# Reading substitutions in a minibinder for a Vibrio HTH protein

The starting design is a 70-residue minibinder with four helices, modelled against a mostly helical surface of an HTH cro/C1-type domain-containing protein from Vibrio.

Target sequence: MITSLELLDMLKAEADLHSDYAVAKFLNVSHQAVSRWRNGKVMSEETATKIARILEIDEDVIILSNIVEKQKNEKAKAALLKLMAS

Starting design: MEEFVEEVRELVKEFPPEDAEDILIVAVKIARGNPEAKRKIIDLIREALEKGKISPENQSDRLREILESQ

The predicted pose of the binder on its target:
Amino acid sequence: MITSLELLDMLKAEADLHSDYAVAKFLNVSHQAVSRWRNGKVMSEETATKIARILEIDEDVIILSNIVEKQKNEKAKAALLKLMAS
Amino acid sequence: MEEFVEEVRELVKEFPPEDAEDILIVAVKIARGNPEAKRKIIDLIREALEKGKISPENQSDRLREILESQ
Repeated sequence: MITSLELLDMLKAEADLHSDYAVAKFLNVSHQAVSRWRNGKVMSEETATKIARILEIDEDVIILSNIVEKQKNEKAKAALLKLMAS
Repeated sequence: MEEFVEEVRELVKEFPPEDAEDILIVAVKIARGNPEAKRKIIDLIREALEKGKISPENQSDRLREILESQ
């Protein structure tokens, strides 16, 4: 599982971006959006998929991680993580 | 493979429609490399719709795309 914050930090490292402001310009999103991710909010599926393509990560892995990360029901989240671990 | 499909079936019964839908979507993607398992999960999705466990009115775009690709 790759969280929104992990994906953000992977992008910063891979694209040699030195600030969240630079990330916002790179992705063409607001600085507030990047700040929300830094503070534990979940990326939209569209944004997570976009970053996955840039980093050449398997989009299905990212989509699965995004679904799990968005879960509000902790029992459902645990069940999904268990299915992913097999 | 039968253990995976049966666990998915039990989870779908255990959770409310919103969560069951997400469980089914995740299951299809996990099974993407196994056509037999994928087919059985698709059958579970159709069964859930027929029984009213998940609502066609509120189903996610991703679930709809999975069903349409069949």

Binder helix 1 and the following loop rest F4, L11 and F15 along the target stretch from K75 to L83. Helix 2 lays I23, V26 and I30 over a hydrophobic surface made of target L64, I67, L80, L83 and M84. Around this patch, binder D19 and D22 make hydrogen bonds, while E7, E14, K29, R32 and R62 make salt bridges.

All structures and binding outcomes here are computed predictions, and none has been measured.

## Round 1: K29L

What happens when leucine replaces binder K29 in helix 2?

Result: K29L is predicted to be damaging, and the starting design stays. The lysine pairs with target D60 and lies against I63 and L64. Leucine is uncharged and branched, but the variant has no reliable pose to show which difference matters.

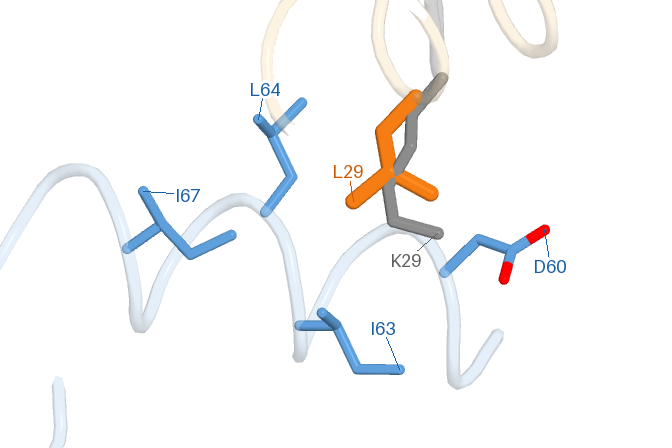
K29L near target D60, I63, L64 and I67, with the old side chain in gray, the new one in orange and target residues in blue. These views use one predicted model apiece and draw its polar contacts as dashes; the text follows the consensus of the predictions, so the two can differ.

## Round 2: I23N

How does the binder fare with asparagine in place of I23 in helix 2?

Result: Predicted binding is far weaker with I23N, which is dropped. The isoleucine rests on target L80, and the variant cannot be placed with confidence. A polar amide probably suits this hydrophobic spot poorly, since burial strips away its water without supplying hydrogen-bond partners.

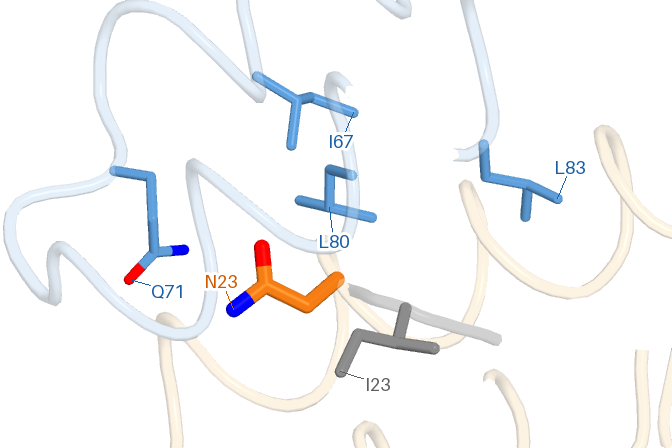
I23N with target I67, Q71, L80 and L83.

## Round 3: L11M and D22F

What follows from pairing L11M in helix 1 with D22F in helix 2?

Result: The pair comes out far behind in the prediction and is discarded. Binder L11 covers target A79 and L83, while D22 meets I67 and hydrogen-bonds to Q71. Methionine is more flexible than leucine, and phenylalanine adds bulk without the polar group. No dependable pose emerges, and neither substitution can be blamed alone.

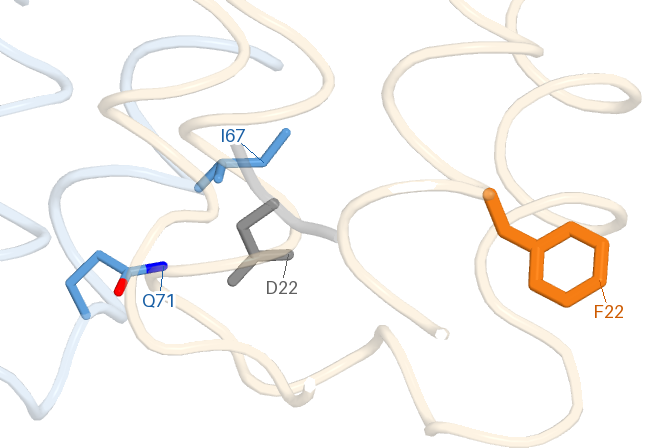
D22F laid onto the earlier design's pose, beside target I67 and Q71.

## Round 4: K29I

What does isoleucine do at binder position 29?

Result: K29I is computed to be favorable and enters the best design so far. The salt bridge to target D60 gives way to packing against D60 and L64, so a positive charge is dispensable here. Because leucine fares worse, shape probably matters: isoleucine branches closer to the backbone and may fit this surface more neatly.

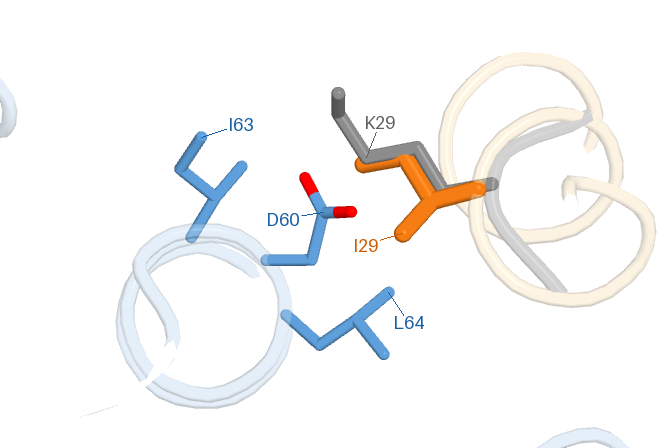
K29I with target D60, I63 and L64.

## Round 5: D22Y, I23A and R62Y

How do D22Y and I23A in helix 2 combine with R62Y in helix 4?

Result: The combination is predicted to be severely damaging and is set aside. It alters the contacts of binder D22 with target I67 and Q71, shortens the side chain facing L80, and removes the charge paired with E45. Lost packing at position 23 would fit round 2, but the pose is uncertain and any of the substitutions could contribute.

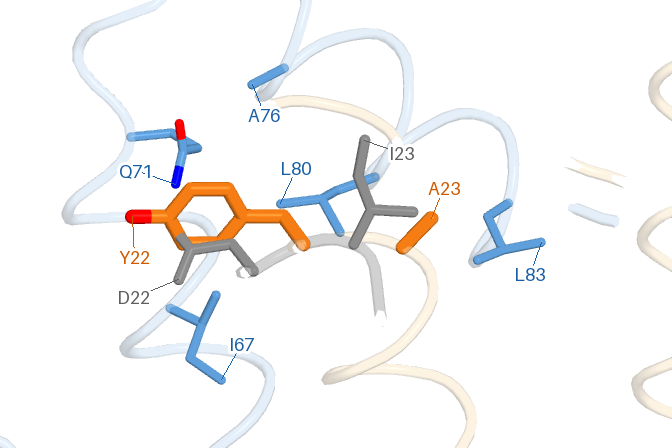
D22Y and I23A with target I67, Q71, A76, L80 and L83.

## Round 6: F4Y and I29V

What is the effect of adding a hydroxyl with F4Y in helix 1 and trimming a carbon with I29V?

Result: The pair is predicted to be tolerated, leaving the best design so far unchanged. Tyrosine still leans on target L83, and valine on D60 and L64, consistent with position 29 suiting a branch near the backbone. Elsewhere, binder I25 gains contact with target I67, and binder E7 loses its salt bridge to K82.

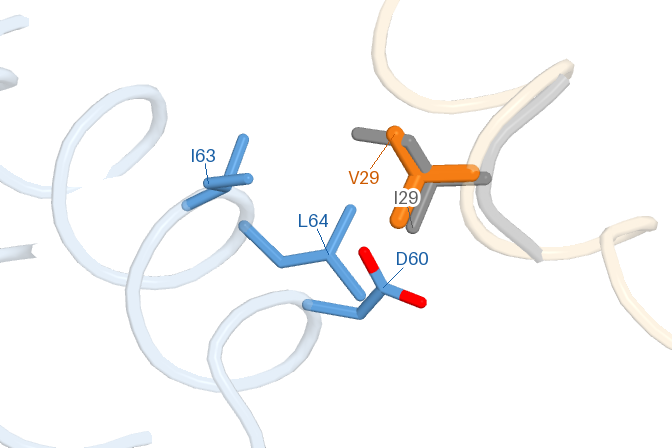
I29V with target D60, I63 and L64.

## Round 7: F15Y and R32A

How does the design respond to F15Y in the loop after helix 1, together with R32A in helix 2?

Result: Predicted binding is weaker, and neither is kept. Tyrosine stays against target K75, A76 and A79 and adds a hydrogen bond to the K75 backbone. Alanine gives up the arginine's salt bridges to target D58 and D60, and binder E7 parts from target K82. These losses may explain the decline, though the tyrosine could also carry a cost.

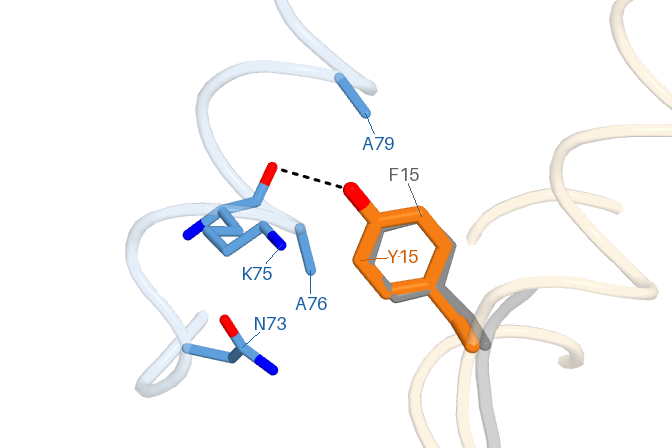
F15Y with target N73, K75, A76 and A79.

## Round 8: D19A

What happens when binder D19, early in helix 2, shrinks to alanine?

Result: D19A comes out ahead in the prediction and is carried forward. The aspartate hydrogen-bonds to target N73 and touches A76, whereas alanine only grazes Q71 and A76. The salt bridge from binder E7 to target K82 also disappears, so the contacts do not explain the gain. Alanine may help by favoring the helix or by avoiding a partly buried charge.

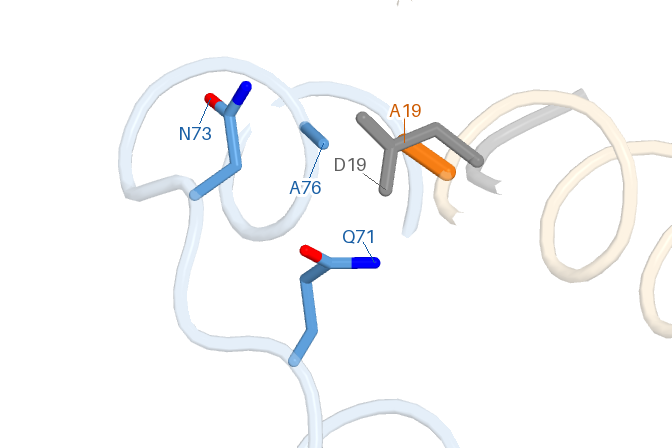
D19A with target Q71, N73 and A76.

## Round 9: F15L

How does leucine compare with the aromatic ring of binder F15?

Result: F15L is computed to be strongly unfavorable, so phenylalanine stays. The ring spans target K75, A76 and A79, and with leucine no trustworthy pose is found. Hydrophobicity alone seems insufficient, perhaps because a broad, flat ring better covers the small alanines.

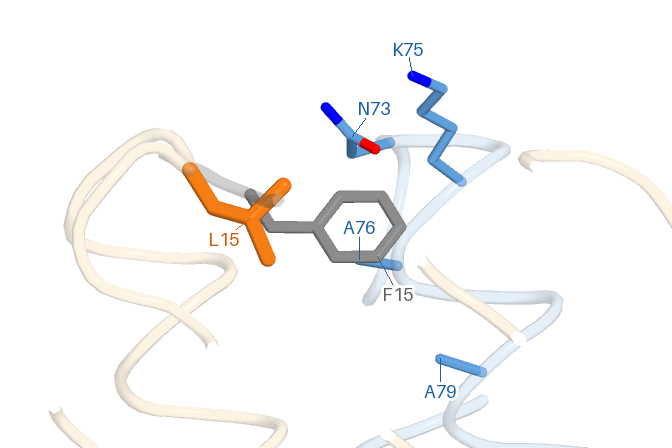
F15L with target N73, K75, A76 and A79.

## Round 10: V28Y, R32K and R46Y

What comes of V28Y and R32K in helix 2, joined by R46Y in helix 3?

Result: The set is predicted to be advantageous, and all three join the best design so far. Lysine preserves the salt bridge to target D60 without the arginine's packing against it. Binder positions 28 and 46 make no lasting target contact before or after, so the source of the gain is unclear.

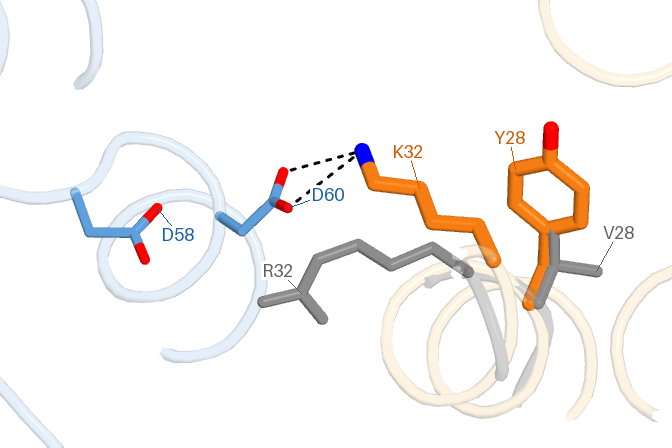
R32K and V28Y with target D58 and D60.

## Round 11: F15K

What if binder F15 becomes lysine?

Result: F15K falls far behind in the prediction and is rejected. Lysine only brushes target K75, A76 and A79, and a new contact between binder V8 and target L83 does not compensate. As with leucine, losing the ring is the likely cost, and a positive charge near target K75 may add to it.

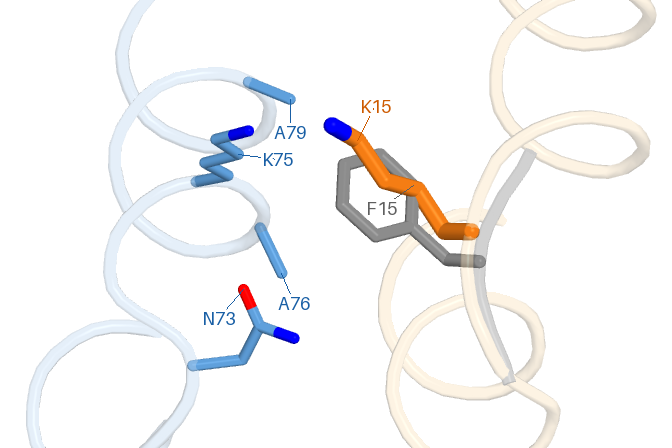
F15K with target N73, K75, A76 and A79.

## Round 12: E7R and D22E

How does a charge reversal in helix 1, E7R, fare alongside the longer acid of D22E?

Result: The pair is computed to be unfavorable and is not retained. Arginine keeps the contact with target L83 and adds a hydrogen bond to S86. Glutamate, like aspartate, meets target I67 and bonds to Q71. These contacts do not account for the setback.

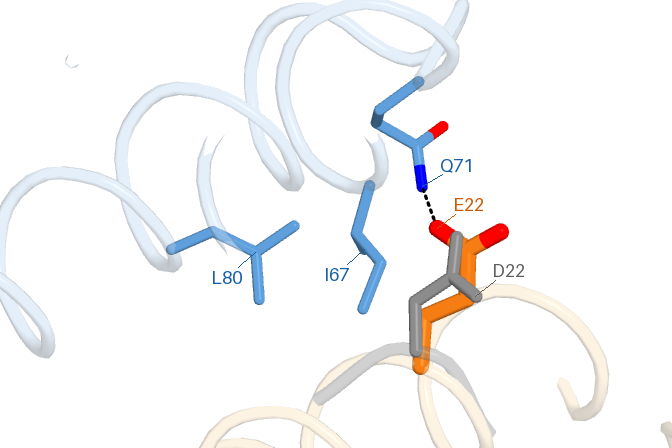
D22E with target I67, Q71 and L80.

## Round 13: G33R and S69A

What do G33R, in the loop after helix 2, and S69A, in helix 4, do together?

Result: Predicted binding is about the same, and neither is adopted. Neither binder position engages the target steadily before or after, which fits the neutral outcome.

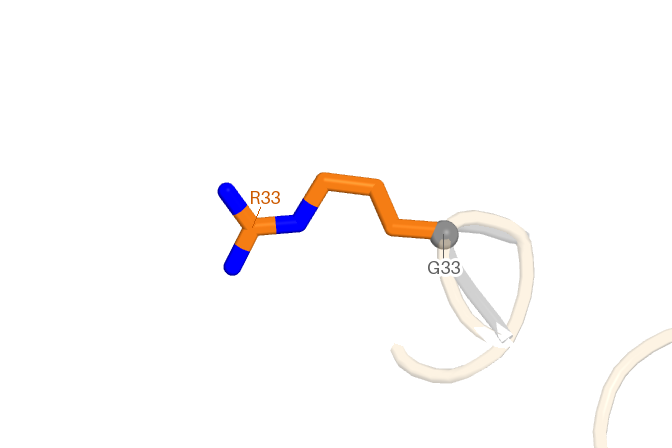
G33R, with no target residue close enough to draw.

## Round 14: L11I, F15Y and I30G

What happens when L11I and F15Y accompany I30G in helix 2?

Result: The trio is predicted to be highly damaging and is dropped. Binder position 11 loses target L83 and scarcely reaches A79. Tyrosine bonds to the target K75 backbone and rests on K75 and A76, but loses A79. Glycine abandons the packing on target L83 and M84 and may loosen the helix. Reduced hydrophobic coverage is a plausible cause, though no single substitution is isolated.

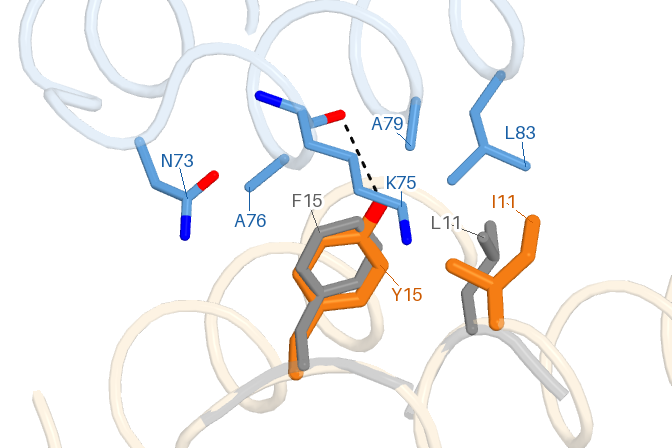
F15Y and L11I with target N73, K75, A76, A79 and L83.

## Round 15: E2S and P17A

How does the binder respond to E2S and P17A, near the starts of helices 1 and 2?

Result: The variant draws level in the prediction, so the best design so far stands. Both positions lack steady target contacts in either form. Binder V8 comes to rest on target L83, without a clear benefit.

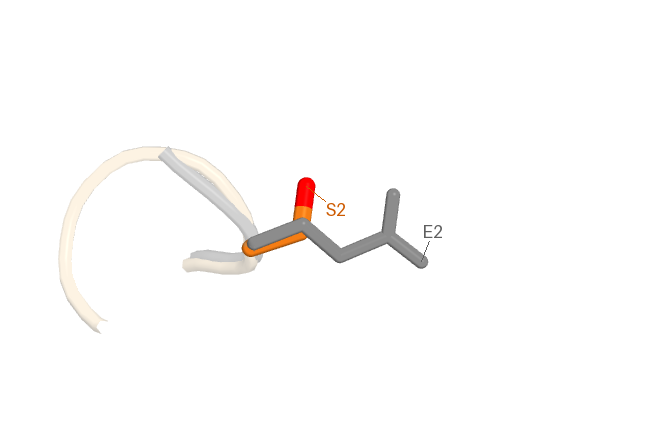
E2S, with no target residue near enough to show.

## Round 16: G33R

What does the loop substitution G33R do by itself?

Result: G33R is computed to be neutral and is not kept. Glycine has no stable target contact, while arginine this time forms a salt bridge to target D58. That bridge is absent in round 13, which suggests a marginal interaction.

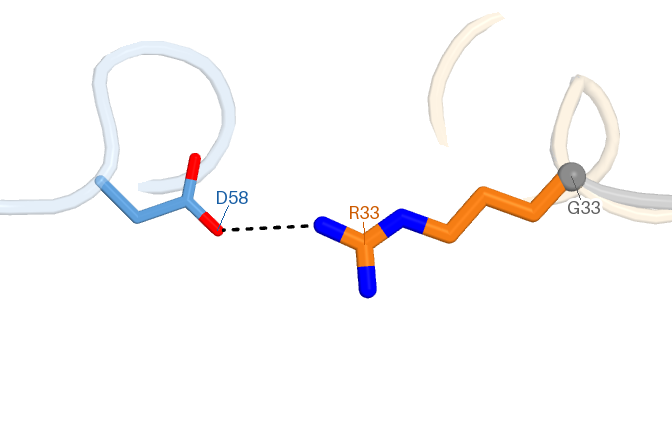
G33R with target D58.

## Round 17: K38R and N58H

What is the effect of K38R in helix 3 with N58H in the following loop?

Result: Predicted binding hardly changes, and the best design so far remains. Neither the old nor the new side chains hold a contact with the target, so these binder positions probably contribute little to the interface.

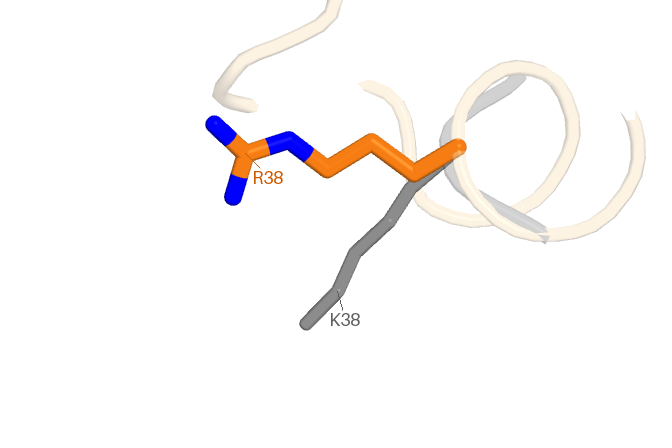
K38R, with no target residue within drawing range.

## Round 18: L11V and D22S

How do the smaller side chains of L11V and D22S fare at the interface?

Result: The pair is predicted to be tolerated but is not carried forward. Valine loses target L83 and only skims A79. Serine gives up the hydrogen bond to target Q71 and lightly touches I67, Q71 and L80. Binder E18 now bonds to Q71, which may offset the loss.

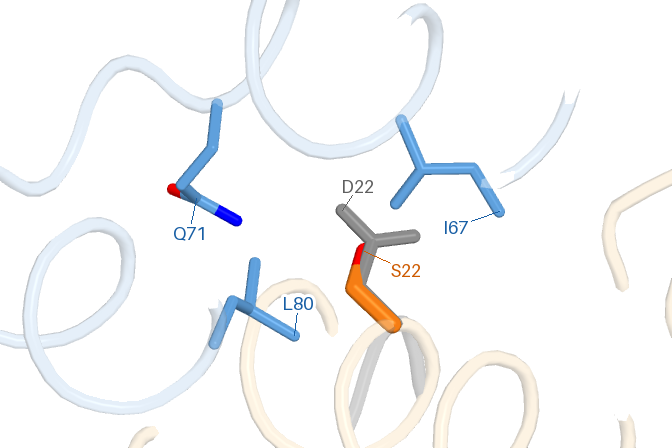
D22S with target I67, Q71 and L80.

## Round 19: A27G and E65A

What follows from A27G in helix 2 together with E65A in helix 4?

Result: Predicted binding is stronger, and both substitutions are kept. Neither position contacts the target steadily before or after. Binder V8 gains contact with target L83, but it also does so in round 15 without benefit. A subtle shift in helix packing is possible, though the contacts leave the gain unexplained.

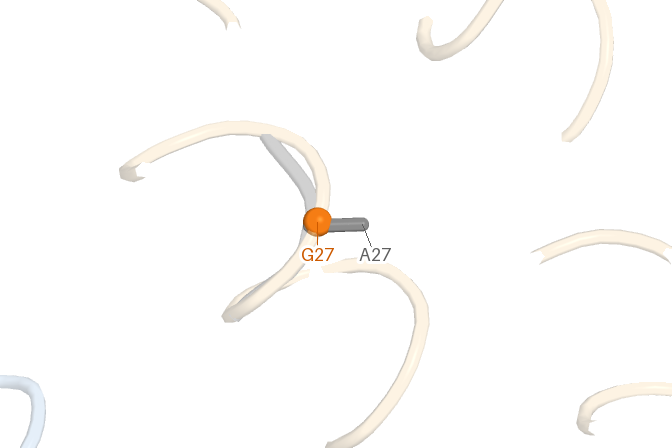
A27G, with no target residue close enough to appear.

## The final design and what the target wants

The overall best design comes from round 19 and carries D19A, A27G, V28Y, K29I, R32K, R46Y and E65A. It comes out far ahead of the start in the prediction, with a confidently modelled interface.

Final design: MEEFVEEVRELVKEFPPEAAEDILIVGYIIAKGNPEAKRKIIDLIYEALEKGKISPENQSDRLRAILESQ

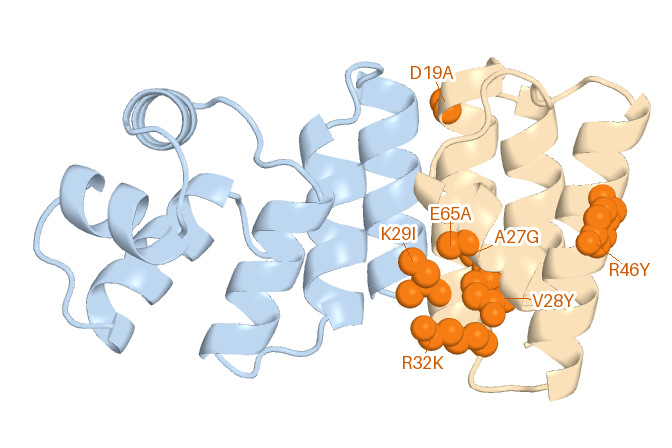
The final complex, with the target in pale blue, the binder in pale orange and side chains that differ from the start as orange spheres.

The predictions favor a continuous hydrophobic face. Binder F4, V8 and L11 gather around target L83, while I23, I25, V26 and I30 together cover target L64, I67, L80, L83 and M84. Binder position 15 does best with phenylalanine over target K75, A76 and A79. Position 29 favors isoleucine against target D60, I63 and L64, with valine apparently tolerated.

At the edges, the favored design has a small alanine at position 19, a hydrogen bond from D22 to target Q71, and positive side chains at 32 and 62 facing target D60 and E45. Adding further polar contacts brings no dependable predicted gain.

The predictions argue against asparagine at binder position 23, leucine or lysine at 15, and leucine at 29. With less certainty, because these changes come in combinations, they also discourage aromatic bulk at 22, very small residues at 23 or 30, and removal of the positive charge at 32 or 62.